A tryptophan, the largest side chain a protein can offer, sat on one helix of the site we'll be looking at, with a second tryptophan on another helix and charged residues among the surrounding nonpolar ones. The target was a SMODS and SLOG-associating 2TM effector domain-containing protein from Pseudomonadota, or possibly one domain of it.

Here is the target: MDPNTEISNENVRLKRSNKPGGDLHPAISSELFWDEEHRRQSLDVVFKRAEDHALNAINWYLHAKRSKKNCAQFLRIGMIGSSAIAGLLPLLSQIFQNQLSSLSPAWTTVALGVAGVLMAIDKFFGCSNAWMRFIAAEHRIRQALHEFQMDYDIEQSKWMDNLPSSEQAQAMLSRCKAFISQVDTLILQETNEWLVEFQNAIKQKDKPAQAKPILPQ

And here is the starting design, a 63-residue minibinder: SEEKRRRLKELLKKAEEFLDKAIEENRELARNPSYGSSIELQRRLEKAGMEINFDIFIALLSD

Here is the predicted structure of the unmutated complex.
Amino acid sequence: MDPNTEISNENVRLKRSNKPGGDLHPAISSELFWDEEHRRQSLDVVFKRAEDHALNAINWYLHAKRSKKNCAQFLRIGMIGSSAIAGLLPLLSQIFQNQLSSLSPAWTTVALGVAGVLMAIDKFFGCSNAWMRFIAAEHRIRQALHEFQMDYDIEQSKWMDNLPSSEQAQAMLSRCKAFISQVDTLILQETNEWLVEFQNAIKQKDKPAQAKPILPQ
Amino acid sequence: SEEKRRRLKELLKKAEEFLDKAIEENRELARNPSYGSSIELQRRLEKAGMEINFDIFIALLSD
Repeated sequence: MDPNTEISNENVRLKRSNKPGGDLHPAISSELFWDEEHRRQSLDVVFKRAEDHALNAINWYLHAKRSKKNCAQFLRIGMIGSSAIAGLLPLLSQIFQNQLSSLSPAWTTVALGVAGVLMAIDKFFGCSNAWMRFIAAEHRIRQALHEFQMDYDIEQSKWMDNLPSSEQAQAMLSRCKAFISQVDTLILQETNEWLVEFQNAIKQKDKPAQAKPILPQ
Repeated sequence: SEEKRRRLKELLKKAEEFLDKAIEENRELARNPSYGSSIELQRRLEKAGMEINFDIFIALLSD
């Protein structure tokens, strides 16, 4: 890697801070000015960018969590409903023999089969496990975000109405960088948890299909 | 039954190859985290893993 090329690219993002008011979104970082007069505004931009990184991750987990929750609830309600129908059909057939004979015991078997398929779907796709995993990941990121927001408020209280020094700005930039890395680490931890679940599922499926059908009971 | 077993064995091998690659990608990203890449990696890996799981599920049901 050419260090002059890497330095030049970073300098473009930082040195272009002499052009206030640019509107290029991936190049918003190139609109940052670090002279004493603009330093506080630039810190607020970097803070917001770091905060948005975490908020985007939280929003992703919230939507993914809702989808997995709905999947798990639908499967559970379907399993309970199918089982209840299977249990009630013989009783209804016994009570209303003439009118319900078309609701033969074969429909009880179909209802139990549907319940078994829904259970197998839930087991193979892990909707309940994913829902819980996403709740935990979202919570960890929210905790980190609240702590980061508090740290920023604490630093701003030290500045009061003054402009931050170059040293204060660098310290806050380092905290923002650490926070972004922290959020990324939390996301990668969740990915690793999923990979372990996937690996365990493969091990179970790698057992020979030893004429052991998947029996719902 | 023999065709089902052969297909399932192929799918499990594909799943193991996917897993090895995904673990390495996750480790590489953890060593050199880049802005926004963690969620993109997760989205891609989950989609690919779901497709493999679906294929395995269908192979088990086709019997």

Structures and outcomes alike were computed rather than measured, with the effect of each substitution inferred from a predicted interface.

The binder met the target with two helices and the loop between them. Its first helix lay along target residues from Leu188 to Asp206, while its second reached the target's Trp60, Trp194, Phe124 and Phe125. Every substitution was made in the binder, and I'll compare each variant with the best design up to that point, the parent sequence.

For the asparagine 53 to glutamine variant, the predicted binding affinity declined sharply. On the second helix, the asparagine had rested against the target's Phe198 and hydrogen-bonded to its Lys205. With glutamine, the binder could not be placed reliably. Glutamine carries the same amide one carbon farther out, so it may have disturbed a hydrogen bond that this particular parent relied on.

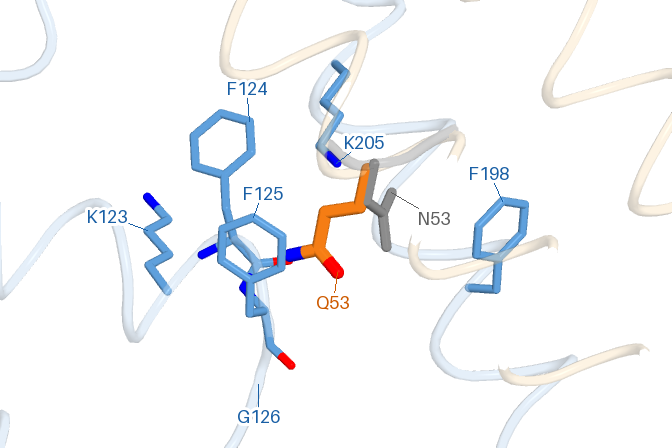
Asparagine 53 (gray) to glutamine (orange), with the variant laid onto the earlier pose and target residues including Phe124, Phe125, Phe198 and Lys205 in blue. Only one of the repeated predictions is pictured each time, with dashes for its possible hydrogen bonds; a bond that most other predictions lack is treated as absent in the text.

Here's my read on phenylalanine 18 to proline: a large predicted loss in affinity. The ring had projected from the first helix onto the target's Trp194 and Phe198, and without it no convincing complex emerged. Proline removes that aromatic surface and also tends to break helices, so either effect could have been responsible.

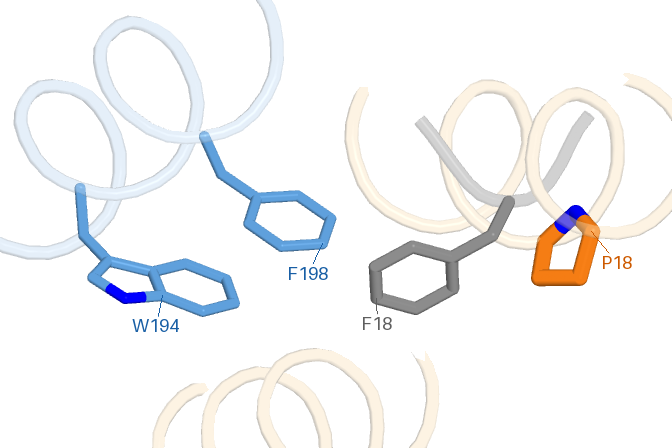
Phenylalanine 18 to proline, beside the target's Trp194 and Phe198.

The modelled interaction made by the phenylalanine 18 to valine variant lost a great deal of strength against the parent sequence. Again the binder's position was uncertain. Valine is nonpolar and far less disruptive to a backbone than proline, but it is short and branched. I'd infer that being greasy was not enough, and that the target's Trp194 and Phe198 called for the reach and flat face of a ring.

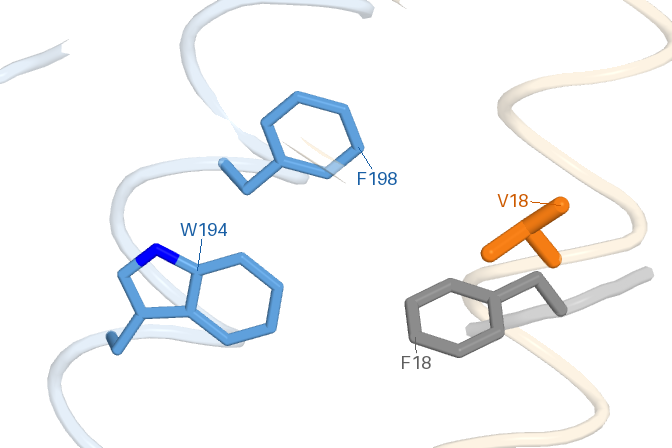
Phenylalanine 18 to valine, with target residues Trp194 and Phe198.

With leucine 45 to glutamate in place, the target was predicted to be engaged less well than by the parent sequence. This second-helix leucine had leaned on the target's Trp194, and the variant had no dependable binding mode. A carboxylate is costly to strip of water, and a tryptophan ring probably offered little in return.

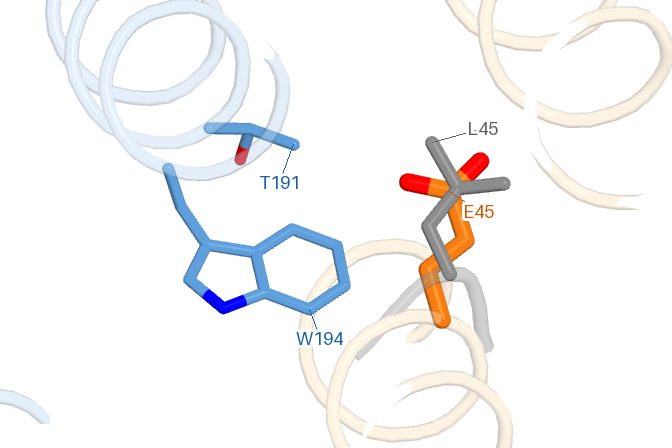
Leucine 45 to glutamate, near the target's Thr191 and Trp194.

Glycine 36 to glutamine, compared with the parent sequence, was predicted to reduce affinity for the target. The glycine sat in the loop and only grazed the target's His53, yet its replacement left the complex poorly defined. The contacts don't explain that. Perhaps the turn needed backbone angles that glycine adopts more easily than other residues.

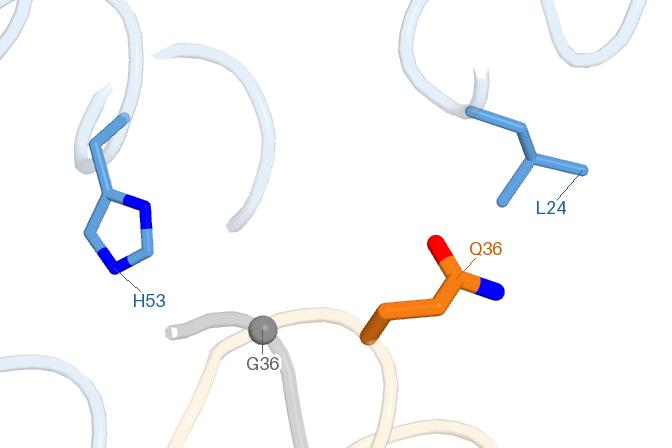
Glycine 36 to glutamine, with the target's Leu24 and His53.

Should serine 38 be changed to alanine, the prediction went, recognition of the target would improve. Near the start of the second helix, the serine had hydrogen-bonded to the target's Asp184 and nestled against that residue, Ile187 and Leu188. Alanine gave up the hydrogen bond and kept the same neighbors. A methyl group may have suited this partly nonpolar spot better than a hydroxyl, and alanine also favors helices. This variant became the parent sequence.

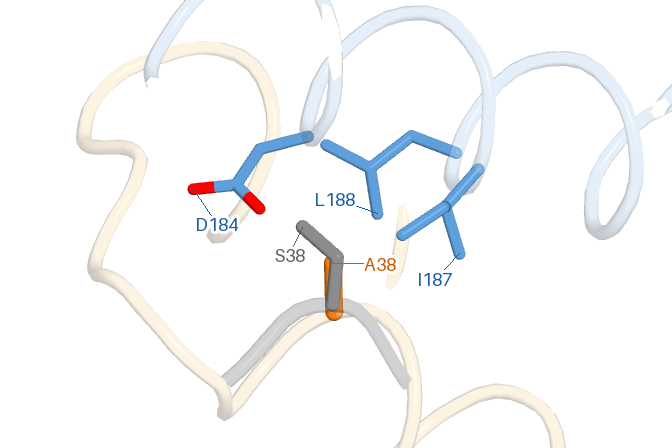
Serine 38 to alanine, among target residues Asp184, Ile187 and Leu188.

For the isoleucine 39 to leucine variant, the computed binding affinity held about steady. From the second helix, isoleucine had touched the target's Trp60, Tyr61 and Ile187. Leucine traded Tyr61 for the target's Ala57, and elsewhere the binder's Asn26 picked up the target's Leu188. The two isomers seemed to cover this patch comparably, and isoleucine stayed.

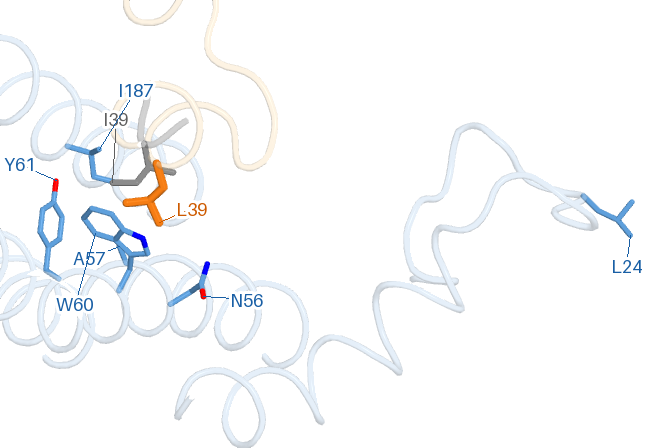
Isoleucine 39 to leucine, with target residues including Ala57, Trp60, Tyr61 and Ile187.

My read on glutamine 42 to arginine, going by the prediction, was a gain in affinity. This second-helix glutamine had lain against the target's Trp60, Glu190 and Thr191, with a hydrogen bond to Glu190. Arginine kept those neighbors, formed a salt bridge with Glu190 and extended to the target's Phe134 and Trp194. Its length and flat, positive tip suit an acid surrounded by aromatic rings, which plausibly outweighed the like charge of the target's nearby Arg133.

There were adjustments elsewhere, too. The binder's Ala22 and Ile23 met the target's Leu195, and binder Tyr35 hydrogen-bonded to the backbone of target Arg49. Meanwhile the binder's Leu12, Ala15 and Ile39 let go of the target's Asp206, Phe198 and Tyr61, respectively. The arginine was carried forward alongside Ala38.

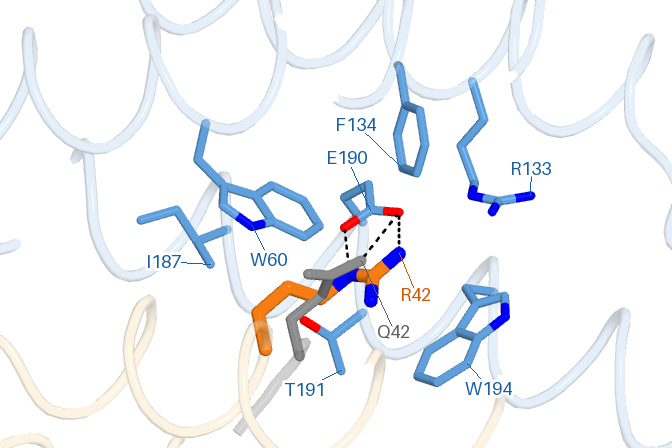
Glutamine 42 to arginine, with target residues including Trp60, Arg133, Phe134, Glu190 and Trp194.

The interaction made by the phenylalanine 18 to glutamine variant was predicted to be far weaker than that of the parent sequence. In this parent the ring rested on the target's Phe198, and with glutamine there was no trustworthy arrangement to inspect. Glutamine is comfortable in a helix, so, taken with proline and valine, it pointed to the missing aromatic ring as the likely common problem.

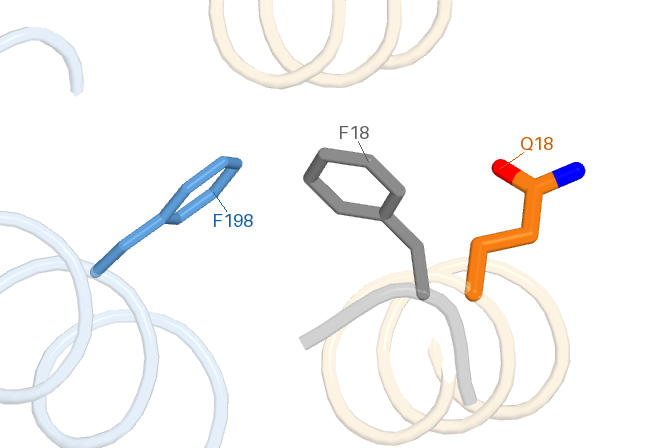
Phenylalanine 18 to glutamine, with the variant laid onto the earlier pose beside the target's Phe198.

With leucine 29 to glutamate in place, the target was engaged far worse in the modelled complex than by the parent sequence. Late in the first helix, the leucine had paired with the target's Leu188. Glutamate found no lasting partner, and the binder shifted. Its Tyr35 lost the hydrogen bond to the target's Arg49 backbone, its Ile39 left the target's Ala57, and its Glu16 moved away from the like-charged target Asp206. A charge at this nonpolar contact apparently unsettled distant parts of the interface.

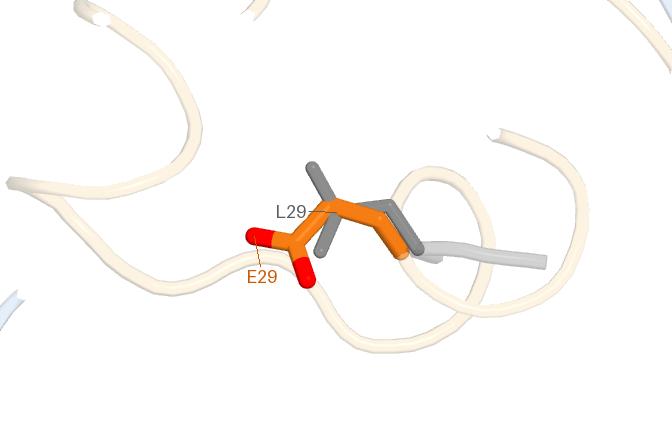
Leucine 29 to glutamate, with the old binder laid onto the new pose and no target residue close enough to draw.

Isoleucine 39 to leucine, compared with a parent sequence that now carried Arg42, was predicted to roughly preserve affinity. Isoleucine had contacted the target's Ala57, Trp60 and Ile187, whereas leucine contacted its Asn56, Ala57 and Trp60. That looked like an even exchange around the tryptophan, and the substitution was not kept.

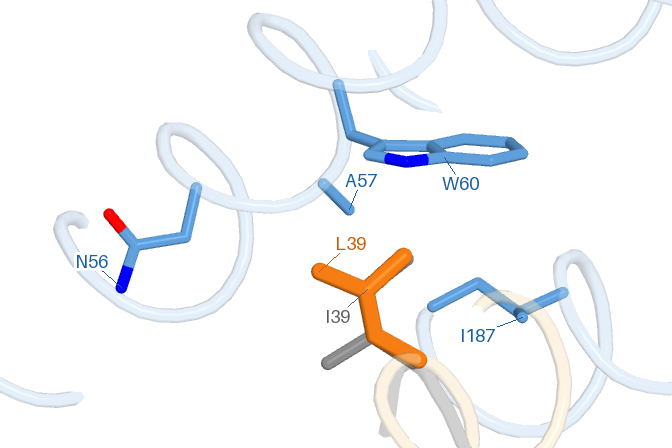
Isoleucine 39 to leucine, beside the target's Asn56, Ala57, Trp60 and Ile187.

Were leucine 60 changed to glutamate, recognition of the target was expected to improve. Near the end of the binder's second helix, this leucine had originally touched the target's Phe124, but in the current parent it had no consistent partner. Glutamate made a salt bridge with the target's Lys205. Elsewhere, the target's Phe198 gained binder Ala15 and lost binder Asn53. The binder's Asn26 replaced its Ala22 against target Leu195 and gave up a hydrogen bond to the backbone of target Leu188.

Notice that the same substitution had been harmful at binder positions 45 and 29. The likely difference was that those leucines had nonpolar partners, while this one was idle and within reach of a positive charge. Glu60 joined the parent sequence.

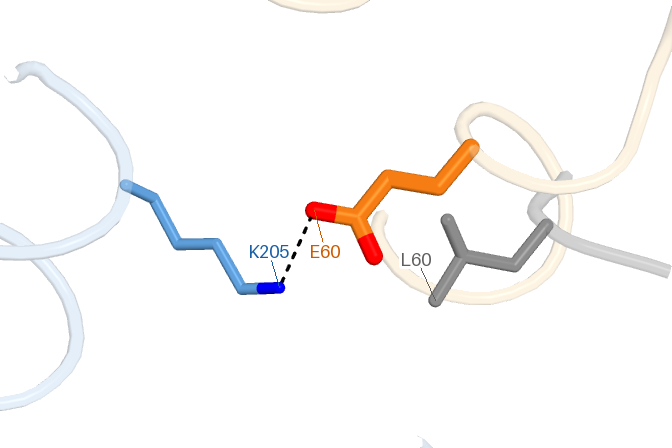
Leucine 60 to glutamate, with the target's Lys205.

For the arginine 43 to lysine variant, the predicted binding affinity stayed about level. The arginine, on the second helix, had hydrogen-bonded to the target's Asn56 and lain against its Trp60. Lysine retained only the tryptophan contact, which suggested that the hydrogen bond added little and that either long, positive side chain would serve. Arginine remained.

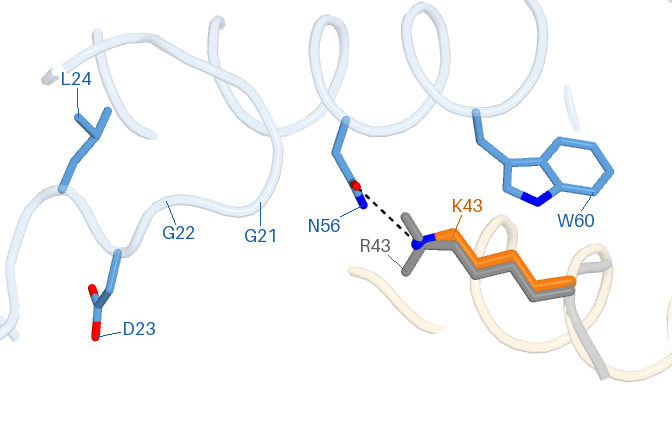
Arginine 43 to lysine, with target residues including Asn56 and Trp60.

Here's my read on isoleucine 39 to leucine, this time with Glu60 present: probably no real difference in predicted affinity. Leucine again kept the target's Ala57 and Trp60 and exchanged its Ile187 for Asn56, while the binder's Ile23 slipped off the target's Leu195. The patch seemed indifferent to where the side chain branched, and the parent sequence was unchanged.

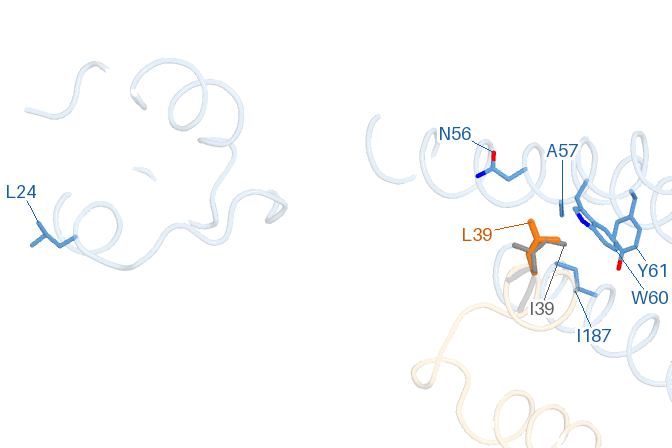
Isoleucine 39 to leucine, among target residues including Asn56, Ala57, Trp60 and Ile187.

The computed interaction made by the glutamate 46 to histidine variant kept about the strength of the parent sequence. This second-helix glutamate had touched the target's Trp60 and formed a salt bridge with its Lys68. Histidine held on to the tryptophan alone. Either the salt bridge was worth little, as is common when water competes for the charges, or the ring made up for it. Glutamate was retained.

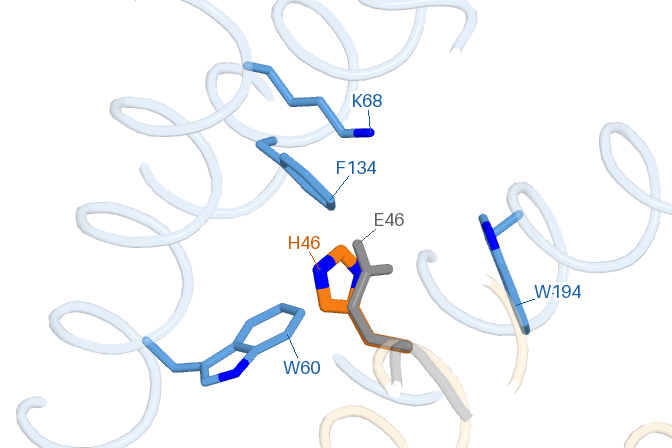
Glutamate 46 to histidine, with the target's Trp60, Lys68, Phe134 and Trp194.

Asparagine 53 to glutamine, compared with the current parent sequence, was predicted to leave affinity much as it was. By now the asparagine only brushed the target's Phe124, Phe125 and Phe198. The longer glutamine settled against them without a clear benefit and was not adopted. You'll remember that this substitution had been very damaging in the starting design. There, Asn53 had a hydrogen bond to lose, whereas here the target's Lys205 was paired with the binder's Glu60, which may explain the tolerance.

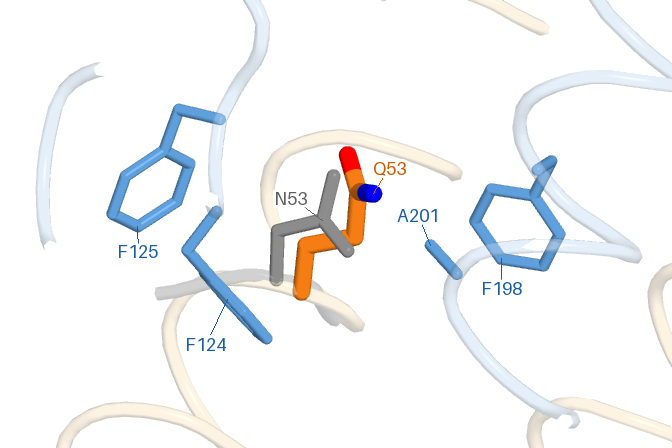
Asparagine 53 to glutamine, near the target's Phe124, Phe125, Phe198 and Ala201.

So the best design combined serine 38 to alanine, glutamine 42 to arginine and leucine 60 to glutamate. It was predicted to engage the target far better than the starting design, and its interface was modelled with confidence.

Here is its sequence: SEEKRRRLKELLKKAEEFLDKAIEENRELARNPSYGSAIELRRRLEKAGMEINFDIFIAELSD

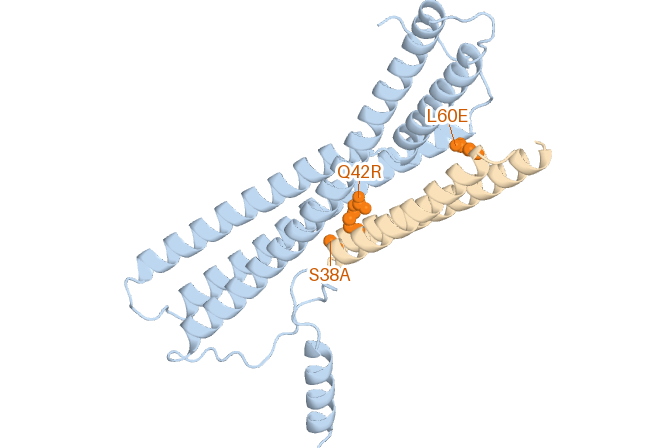
The whole final complex, with the target pale blue, the binder pale orange and the binder's substituted Ala38, Arg42 and Glu60 as orange spheres.

What, then, did this target want from a binder? The predictions favored a nonpolar core, with an aromatic ring at binder position 18 against the target's Trp194 and Phe198, and leucines at binder positions 29 and 45 against its Leu188 and Trp194. They favored a small nonpolar side chain at binder position 38, an arginine at 42 reaching the target's Glu190 and both tryptophans, and a glutamate at 60 facing the target's Lys205.

They left the binder some freedom around the target's Trp60, accepting isoleucine or leucine at 39, arginine or lysine at 43, and glutamate or histidine at 46. They argued against removing the ring at 18, putting an acid at 29 or 45, and replacing the loop glycine at 36 with glutamine. And they advised against lengthening the binder's Asn53 in a design where it still held the target's Lys205.